Researcher: The target is a SpoIIAA-like protein from Micromonosporaceae: MITKIGQEGNVLGYEVAGKLTEQEYHDLYRELRAVIAEYGSVSVLGRLPDDSLPGMGLSAIDDRLRFAREHLTDIDRAAVVGGNRVAEWVTRASDTMTPIELRHFHAGAEQQAWDWLRRARPV

The starting binder is a nanobody, numbered sequentially along its chain: EVQLVESGGGLVQPGGSLRLSCVGSGRIFGYFIMGWYRQAPGQEPEFLARIFNDGTTDYADSVKGRFTISRDLAKSTVYLQMDYLKPEDTAVYYCNALLLVLLISAWGQGTQVTVSS

Here is the predicted structure of the unmutated complex.
Amino acid sequence: MITKIGQEGNVLGYEVAGKLTEQEYHDLYRELRAVIAEYGSVSVLGRLPDDSLPGMGLSAIDDRLRFAREHLTDIDRAAVVGGNRVAEWVTRASDTMTPIELRHFHAGAEQQAWDWLRRARPV
Amino acid sequence: EVQLVESGGGLVQPGGSLRLSCVGSGRIFGYFIMGWYRQAPGQEPEFLARIFNDGTTDYADSVKGRFTISRDLAKSTVYLQMDYLKPEDTAVYYCNALLLVLLISAWGQGTQVTVSS
Repeated sequence: MITKIGQEGNVLGYEVAGKLTEQEYHDLYRELRAVIAEYGSVSVLGRLPDDSLPGMGLSAIDDRLRFAREHLTDIDRAAVVGGNRVAEWVTRASDTMTPIELRHFHAGAEQQAWDWLRRARPV
Repeated sequence: EVQLVESGGGLVQPGGSLRLSCVGSGRIFGYFIMGWYRQAPGQEPEFLARIFNDGTTDYADSVKGRFTISRDLAKSTVYLQMDYLKPEDTAVYYCNALLLVLLISAWGQGTQVTVSS
């Protein structure tokens, strides 16, 4: 389930839990494309309340890969809000060669995540 | 478009070994968390192994010690070495690529592994 939890300019926040549907992905990418079109880039907050990776058993979706191919460099920053398991995954997924600045925040620091994302270079 | 192509499946006797390969196309291959899943008919896919961007790995308890995930970034390839195969390992094996930031994932078409005497 993907639920929008807020927006401030080109900063979009979502809560992600359990299994994800094709319609939820479609709606997410439509909104990300719209923000990129209006602002030139997007920054994203993902809240993972279950302290786990969302359902990875979903079928392959060409639209997901097309979005990454077209827009990976249009994403400035991504904040992942979650517990210690999420922190571990973010650390292991971090790479200095990735164009996106990725950072973990614990649930009690979610406001700090919003603040950090707002400091992304406005255009 | 990015595609994942699995190979190396087949028929093997119990106690045997197979090495599965997954070749990815696309210029962003090194940004994904790569993984292997398997699916028996009428069941949800079962997680087997994943390798993170920093090279560290996770395994399901059911295969720990028998299966080994590895990768060759220069060849855009991830491998699953499967040793001491059992009839219960019979399934279609899928490669998966996950970009954590946007939960973007892709699946290969699958390769059949059959363990039978």

Where does it sit?

Modeller: Its CDR3 lies among hydrophobic target residues, including L53, F67, I75 and W89. CDR1 meets the target's L72, T98 and P99, while CDR2 gathers around the target's R92. All structures and outcomes here are computed predictions, untested by experiment.

Researcher: The first round swaps D54->F in CDR2 and L98->I in CDR3. Would that compromise the binder's hold?

Modeller: Yes, the predicted hold is far weaker. In the starting design, D54 rests against the target's R92 with a backbone-to-backbone hydrogen bond, and binder L98 touches the target's L53. The variant has no reliable placement, so I can't trace its contacts or blame either swap. We keep the starting design.

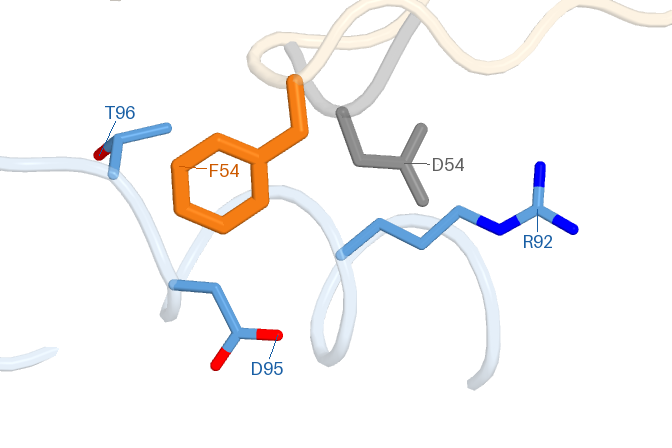
The D54->F swap near target R92, D95 and T96, with the old side chain gray, the new one orange and target residues blue. Here and below, any dashes link polar atoms that lie close in one sampled model; only those that persist from model to model count as bonds in the text.

Researcher: Would a variant with D54->N and T56->S in CDR2, plus S105->K in CDR3, outcompete the starting design?

Modeller: Plausibly it would. N54 and S56 preserve the hydrogen bonds to the target's R92. S105 only grazed the target's I61 and R64, whereas the longer K105 lies against its M56. Binder I33, R50 and L98 also pick up the target's W89, though some contacts go, including binder E44's salt bridge to target K19. No single swap can take the credit, and all three enter the current lead.

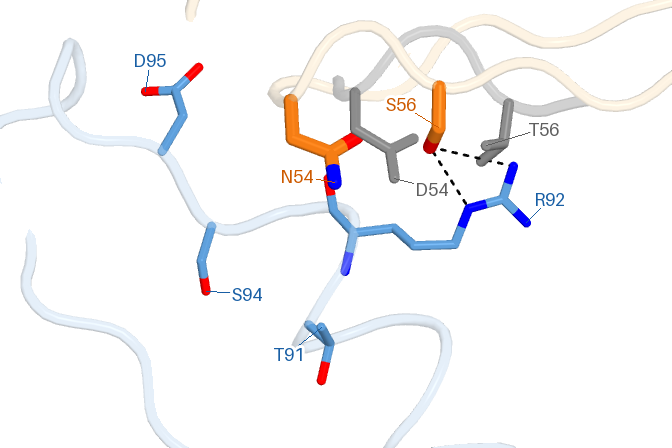
The D54->N and T56->S swaps with target T91, R92, S94 and D95.

Researcher: Does G30->R in CDR1 retain, exceed or fall short of the current lead's binding?

Modeller: It is predicted to exceed it, so R30 stays. Neither glycine nor arginine makes lasting contact with the target here, so the contacts don't explain the gain.

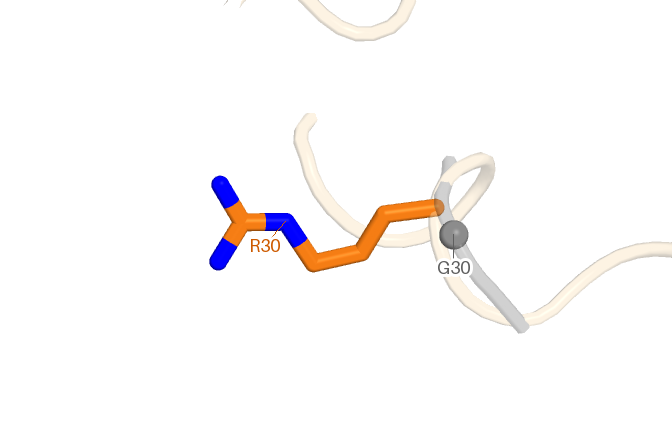
The G30->R swap, with no target residue near enough to draw.

Researcher: How would you describe the impact of I28->G, also in CDR1?

Modeller: Strongly negative, most likely. Binder I28 nestles against the target's A68, R69 and L72, and glycine has no side chain to reach them. CDR3 contacts also shift, with some gained and some lost. I infer that I28 helps anchor CDR1 to this helix, and it stays.

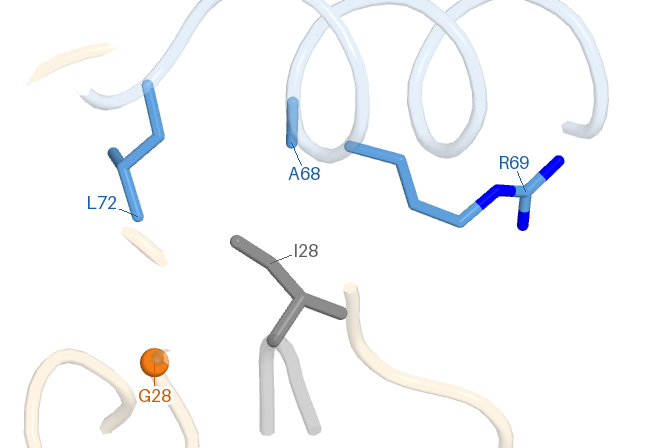
The I28->G swap with target A68, R69 and L72.

Researcher: What is the expected affinity change for V101->S in CDR3?

Modeller: A large expected decrease. Binder V101 touches the target's I100, and with serine the binder has no dependable modelled position. A hydroxyl in such greasy surroundings would probably give up water without finding a new partner. We keep valine.

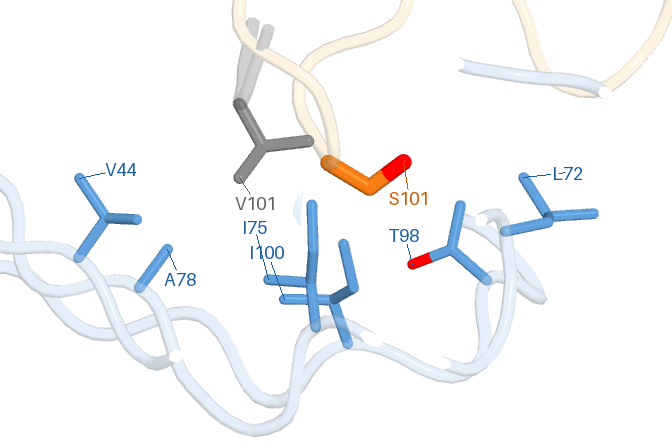
The V101->S swap amid target V44, I75, A78 and I100.

Researcher: Is binding stronger or weaker with I104->L in CDR3?

Modeller: Weaker, by prediction, so I104 remains. Both isomers lie against the target's R64 and L65. However, neighbouring binder L103 loses its packing against target Y25, while binder L100 gains target V90. Moving the side chain's branch point may change how the loop sits.

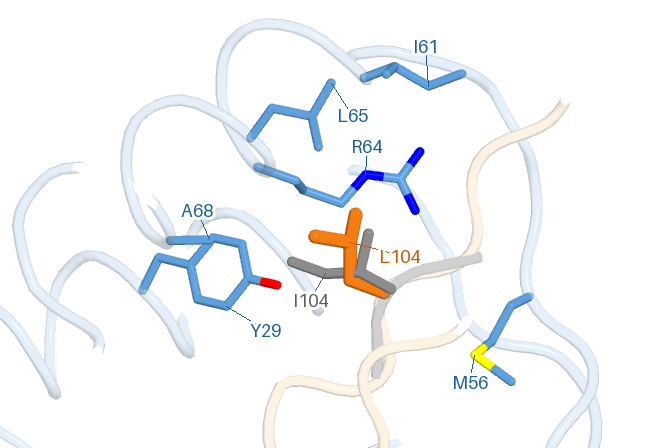
The I104->L swap near target I61, R64, L65 and A68.

Researcher: Would N54->D, restoring the original CDR2 residue, loosen the hold?

Modeller: Yes, it would likely loosen it, and N54 stays. Aspartate keeps the same backbone hydrogen bond and packing with the target's R92, and its charge brings no new salt bridge. Farther off, binder I28 loses target L72 and binder L103 loses packing with target Y25. The local contacts don't account for the drop.

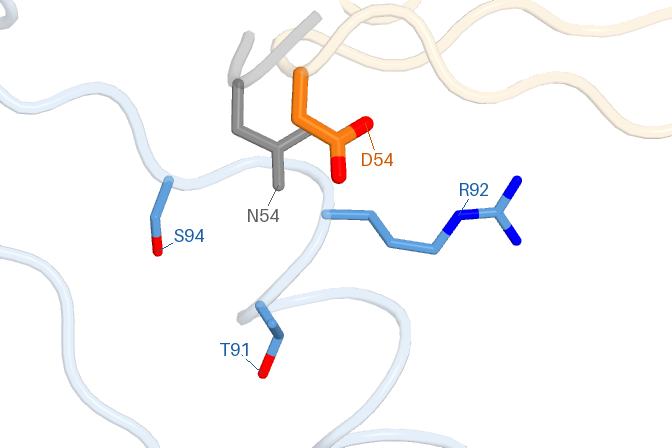
The N54->D swap beside target T91, R92 and S94.

Researcher: Would T57->Y in CDR2, with L102->I and I104->E in CDR3, outcompete the current lead?

Modeller: No, it would plausibly lose by a wide margin, and we drop all three. In the lead, binder T57 has a backbone hydrogen bond to target R92. Binder L102 has one to target Y29 and fits against F67, A68 and I75, while binder I104 meets target R64 and L65. The variant can't be placed with any certainty. Putting a charge beside the target's L65 could be costly, but this round can't separate the swaps.

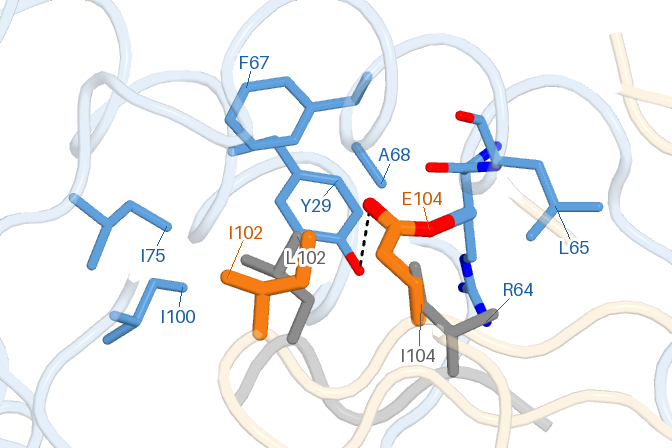
The L102->I and I104->E swaps with target Y29, R64, L65, F67, A68 and I75.

Researcher: Does I33->F in CDR1 match, beat or trail the current lead?

Modeller: Its predicted binding trails far behind, so we keep I33. Phenylalanine touches the target's W89 and A93 just as isoleucine does, but binder L103 and I104 lose their packing with target Y25 and L65, respectively. The ring may be too bulky here, nudging CDR3 out of place.

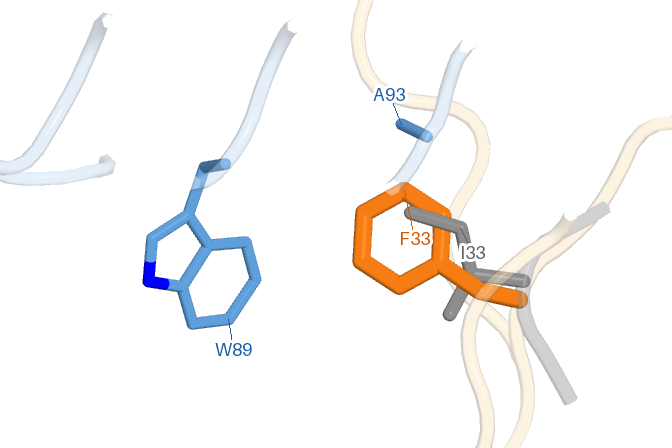
The I33->F swap against target W89 and A93.

Researcher: What impact does L98->I have on its own?

Modeller: Positive, most likely, and I98 joins the current lead. Either residue contacts the target's M56 and W89. Binder V101 gains target A78, while binder L103 loses target P54 and binder I104 loses target L65. Isoleucine branches closer to the backbone and may shape CDR3 more favorably. This also casts suspicion on F54 in the first round, although the background differs.

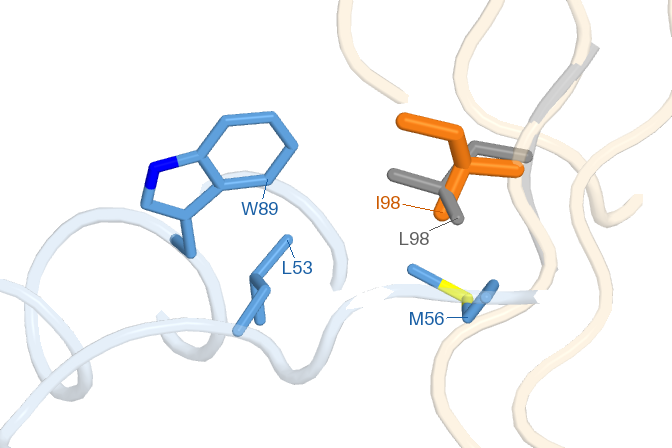
The L98->I swap with target L53, M56 and W89.

Researcher: What affinity change do you expect from Y31->I in CDR1?

Modeller: A steep predicted decrease, so Y31 stays. The tyrosine spans the target's L72, T98 and P99, while isoleucine misses P99. Binder I28 also loses target A68. New contacts from binder R30 to target M97 and binder N53 to the backbone of target A93 apparently don't compensate. Aromatic rings often stack well against proline, which may be what is lost.

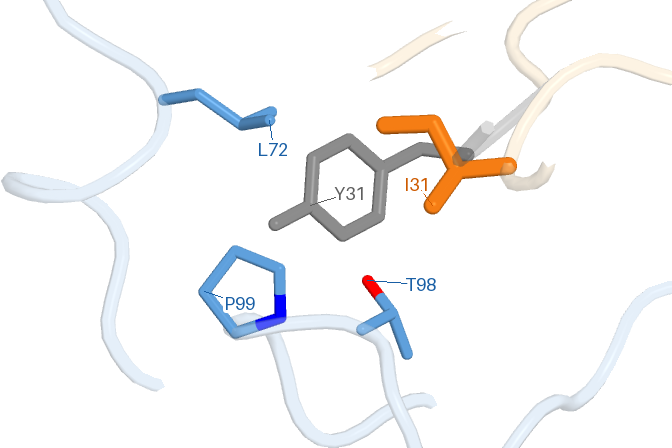
The Y31->I swap with target L72, T98 and P99.

Researcher: Stronger or weaker with L100->I and A106->L, both in CDR3?

Modeller: Stronger in the prediction, and both carry forward. Binder I100 keeps leucine's contacts with the target's L53 and W89. Binder L106 meets the target's I61, as alanine did, but offers more nonpolar surface. Binder L103 also regains target P54. A snugger fit is plausible, though I can't say which swap supplies it.

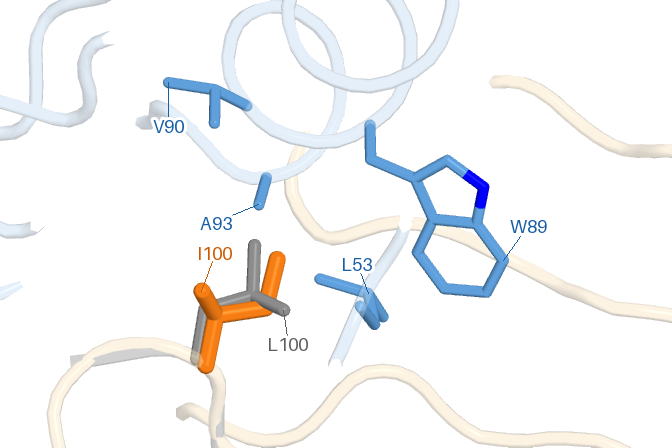
The L100->I swap near target L53, W89, V90 and A93.

Researcher: Would I28->L and Y31->L in CDR1, with R50->Y in CDR2, compromise the hold?

Modeller: Yes, the modelled hold suffers badly, and none is kept. Binder L28 retains target A68 but loses R69 and L72, and binder L31 retains target T98 but loses L72 and P99. Y50 touches the target's W89 as arginine did. Framework Q3 also loses its hydrogen bonds to target D62 and R69 and its contact with L65. Despite some CDR3 gains, the CDR1 side seems to loosen, with no one swap clearly responsible.

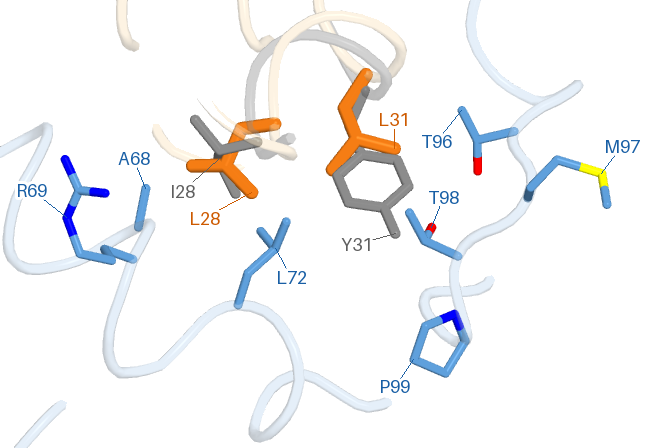
The Y31->L and I28->L swaps with target A68, R69, L72, T98 and P99.

Researcher: Would L102->F with L103->I, in CDR3, outcompete the current lead?

Modeller: No, it would plausibly lose heavily, so both leucines stay. Binder F102 keeps leucine's contacts and adds the target's L72 and I100. Binder I103 still touches target L20, Y25 and M56, but loses V16, P54 and the backbone hydrogen bond to Y25. Framework W107 also parts from target L58. Crowding by the ring or the shorter reach of isoleucine could be responsible. Touching more residues at one position doesn't guarantee a better overall fit.

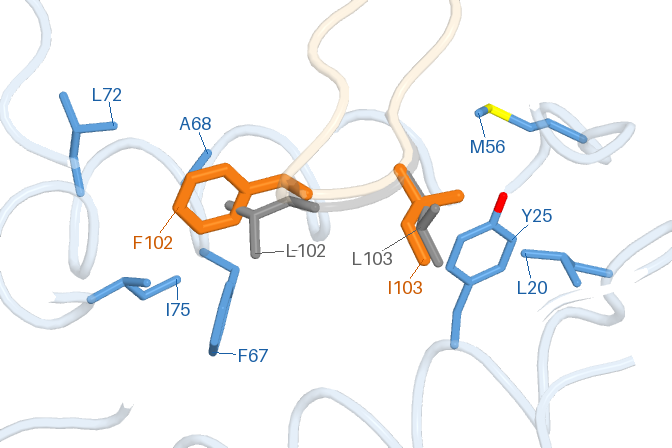
The L102->F and L103->I swaps among target L20, Y25, M56, F67, L72 and I75.

Researcher: Does F29->G in CDR1, with N54->H in CDR2, retain the current lead's binding?

Modeller: It is predicted to fall far short, and we take neither. Binder F29 leans on the target's L65, a contact glycine can't supply. H54 still touches target R92 and hydrogen-bonds to its backbone, but the backbone-to-backbone pairing is gone. Framework Q3 and S25 each lose a hydrogen bond to target R69. Either swap could contribute.

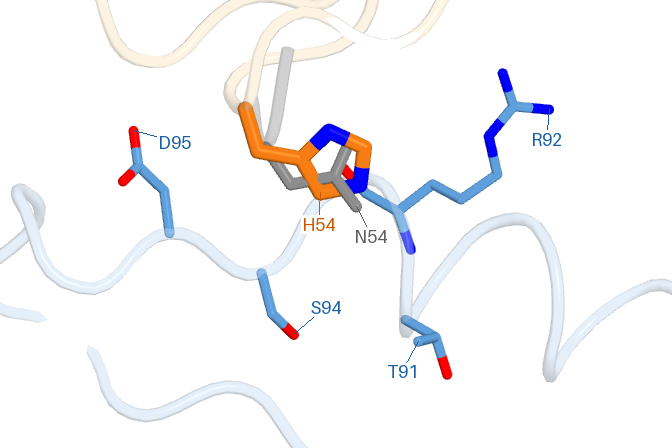
The N54->H swap near target T91, R92, S94 and D95.

Researcher: What is the impact of N54->D on the lead as it now stands?

Modeller: Negligible, most likely, so N54 remains. Both residues make the same backbone hydrogen bond and packing with the target's R92. Unlike the earlier reversal, this one costs no contacts elsewhere. The preference for asparagine seems to depend on the rest of the binder, which now carries I98, I100 and L106.

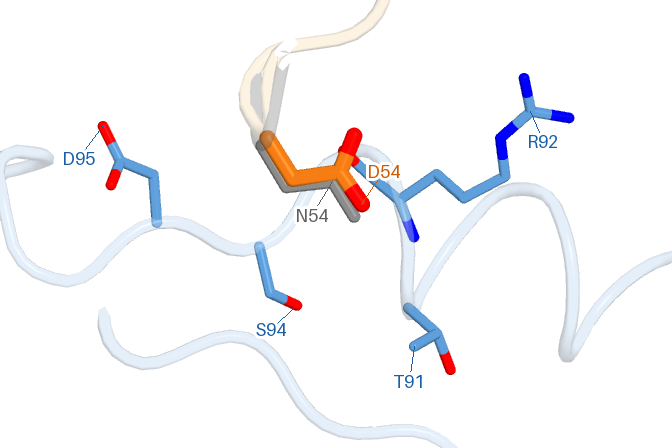
The N54->D swap with target T91, R92, S94 and D95.

Researcher: What is the expected affinity change for I28->L alone?

Modeller: A predicted decrease, so I28 stays. Leucine reaches the target's A68 and R69 but misses L72. Framework Q3 loses its hydrogen bonds to target D62 and R69, and S25 its backbone bond to R69. Isoleucine's shape probably helps seat this whole edge. The drop is milder than with Y31->L and R50->Y included, suggesting that at least one of those adds to the cost.

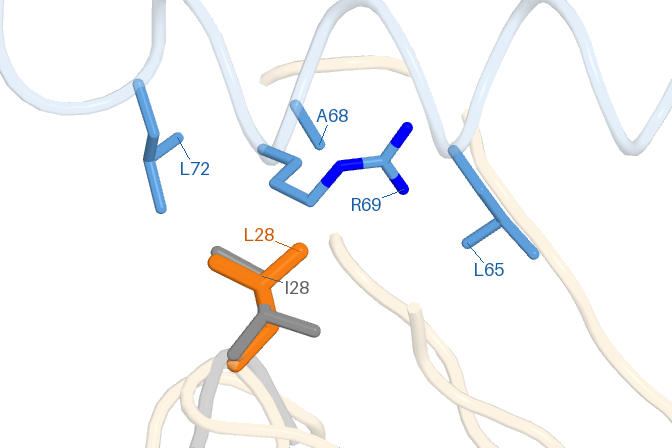
The I28->L swap with target L65, A68, R69 and L72.

Researcher: Which design comes out best overall?

Modeller: The one carrying G30->R, D54->N, T56->S, L98->I, L100->I, S105->K and A106->L. It has a confidently modelled interface and is predicted to bind far better than the start.

Its sequence is: EVQLVESGGGLVQPGGSLRLSCVGSGRIFRYFIMGWYRQAPGQEPEFLARIFNNGSTDYADSVKGRFTISRDLAKSTVYLQMDYLKPEDTAVYYCNAILIVLLIKLWGQGTQVTVSS

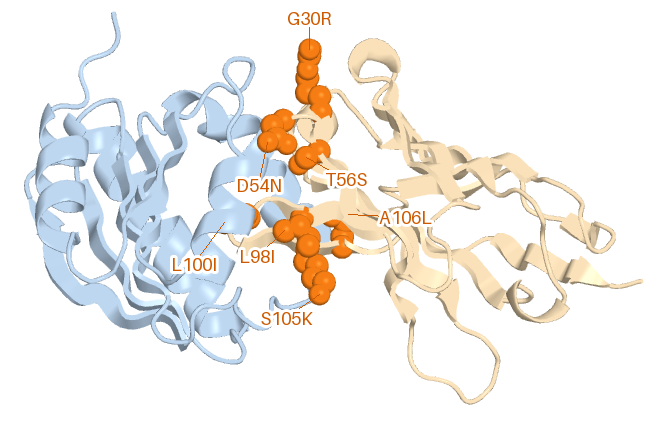
The final complex, with the target pale blue, the binder pale orange and side chains that differ from the start as orange spheres.

Researcher: So what does this target want from a binder?

Modeller: The predictions favor a hydrophobic CDR3 with closely fitted shapes. Binder I98 and I100 meet the target's W89, and V101 sits against its I75, A78 and I100. Binder L102 and L103 combine packing with backbone hydrogen bonds to target Y29 and Y25, respectively, and binder I104, K105 and L106 cover target R64, M56 and I61.

In CDR1 they favor isoleucine at 28 against the target's A68, R69 and L72, tyrosine at 31 reaching its P99, and isoleucine at 33 beside its W89. Binder R30 helps for reasons the contacts don't reveal. The best design also keeps binder F29 on target L65, framework hydrogen bonds to target R69, and a polar CDR2 around target R92, with asparagine or aspartate at 54 and a salt bridge from D58.

They argue against serine at binder position 101, a bulky ring at 33, and shrinking 28 or 31. Even leucine and isoleucine aren't interchangeable: leucine is predicted to bind less well at 28, 98 and 104.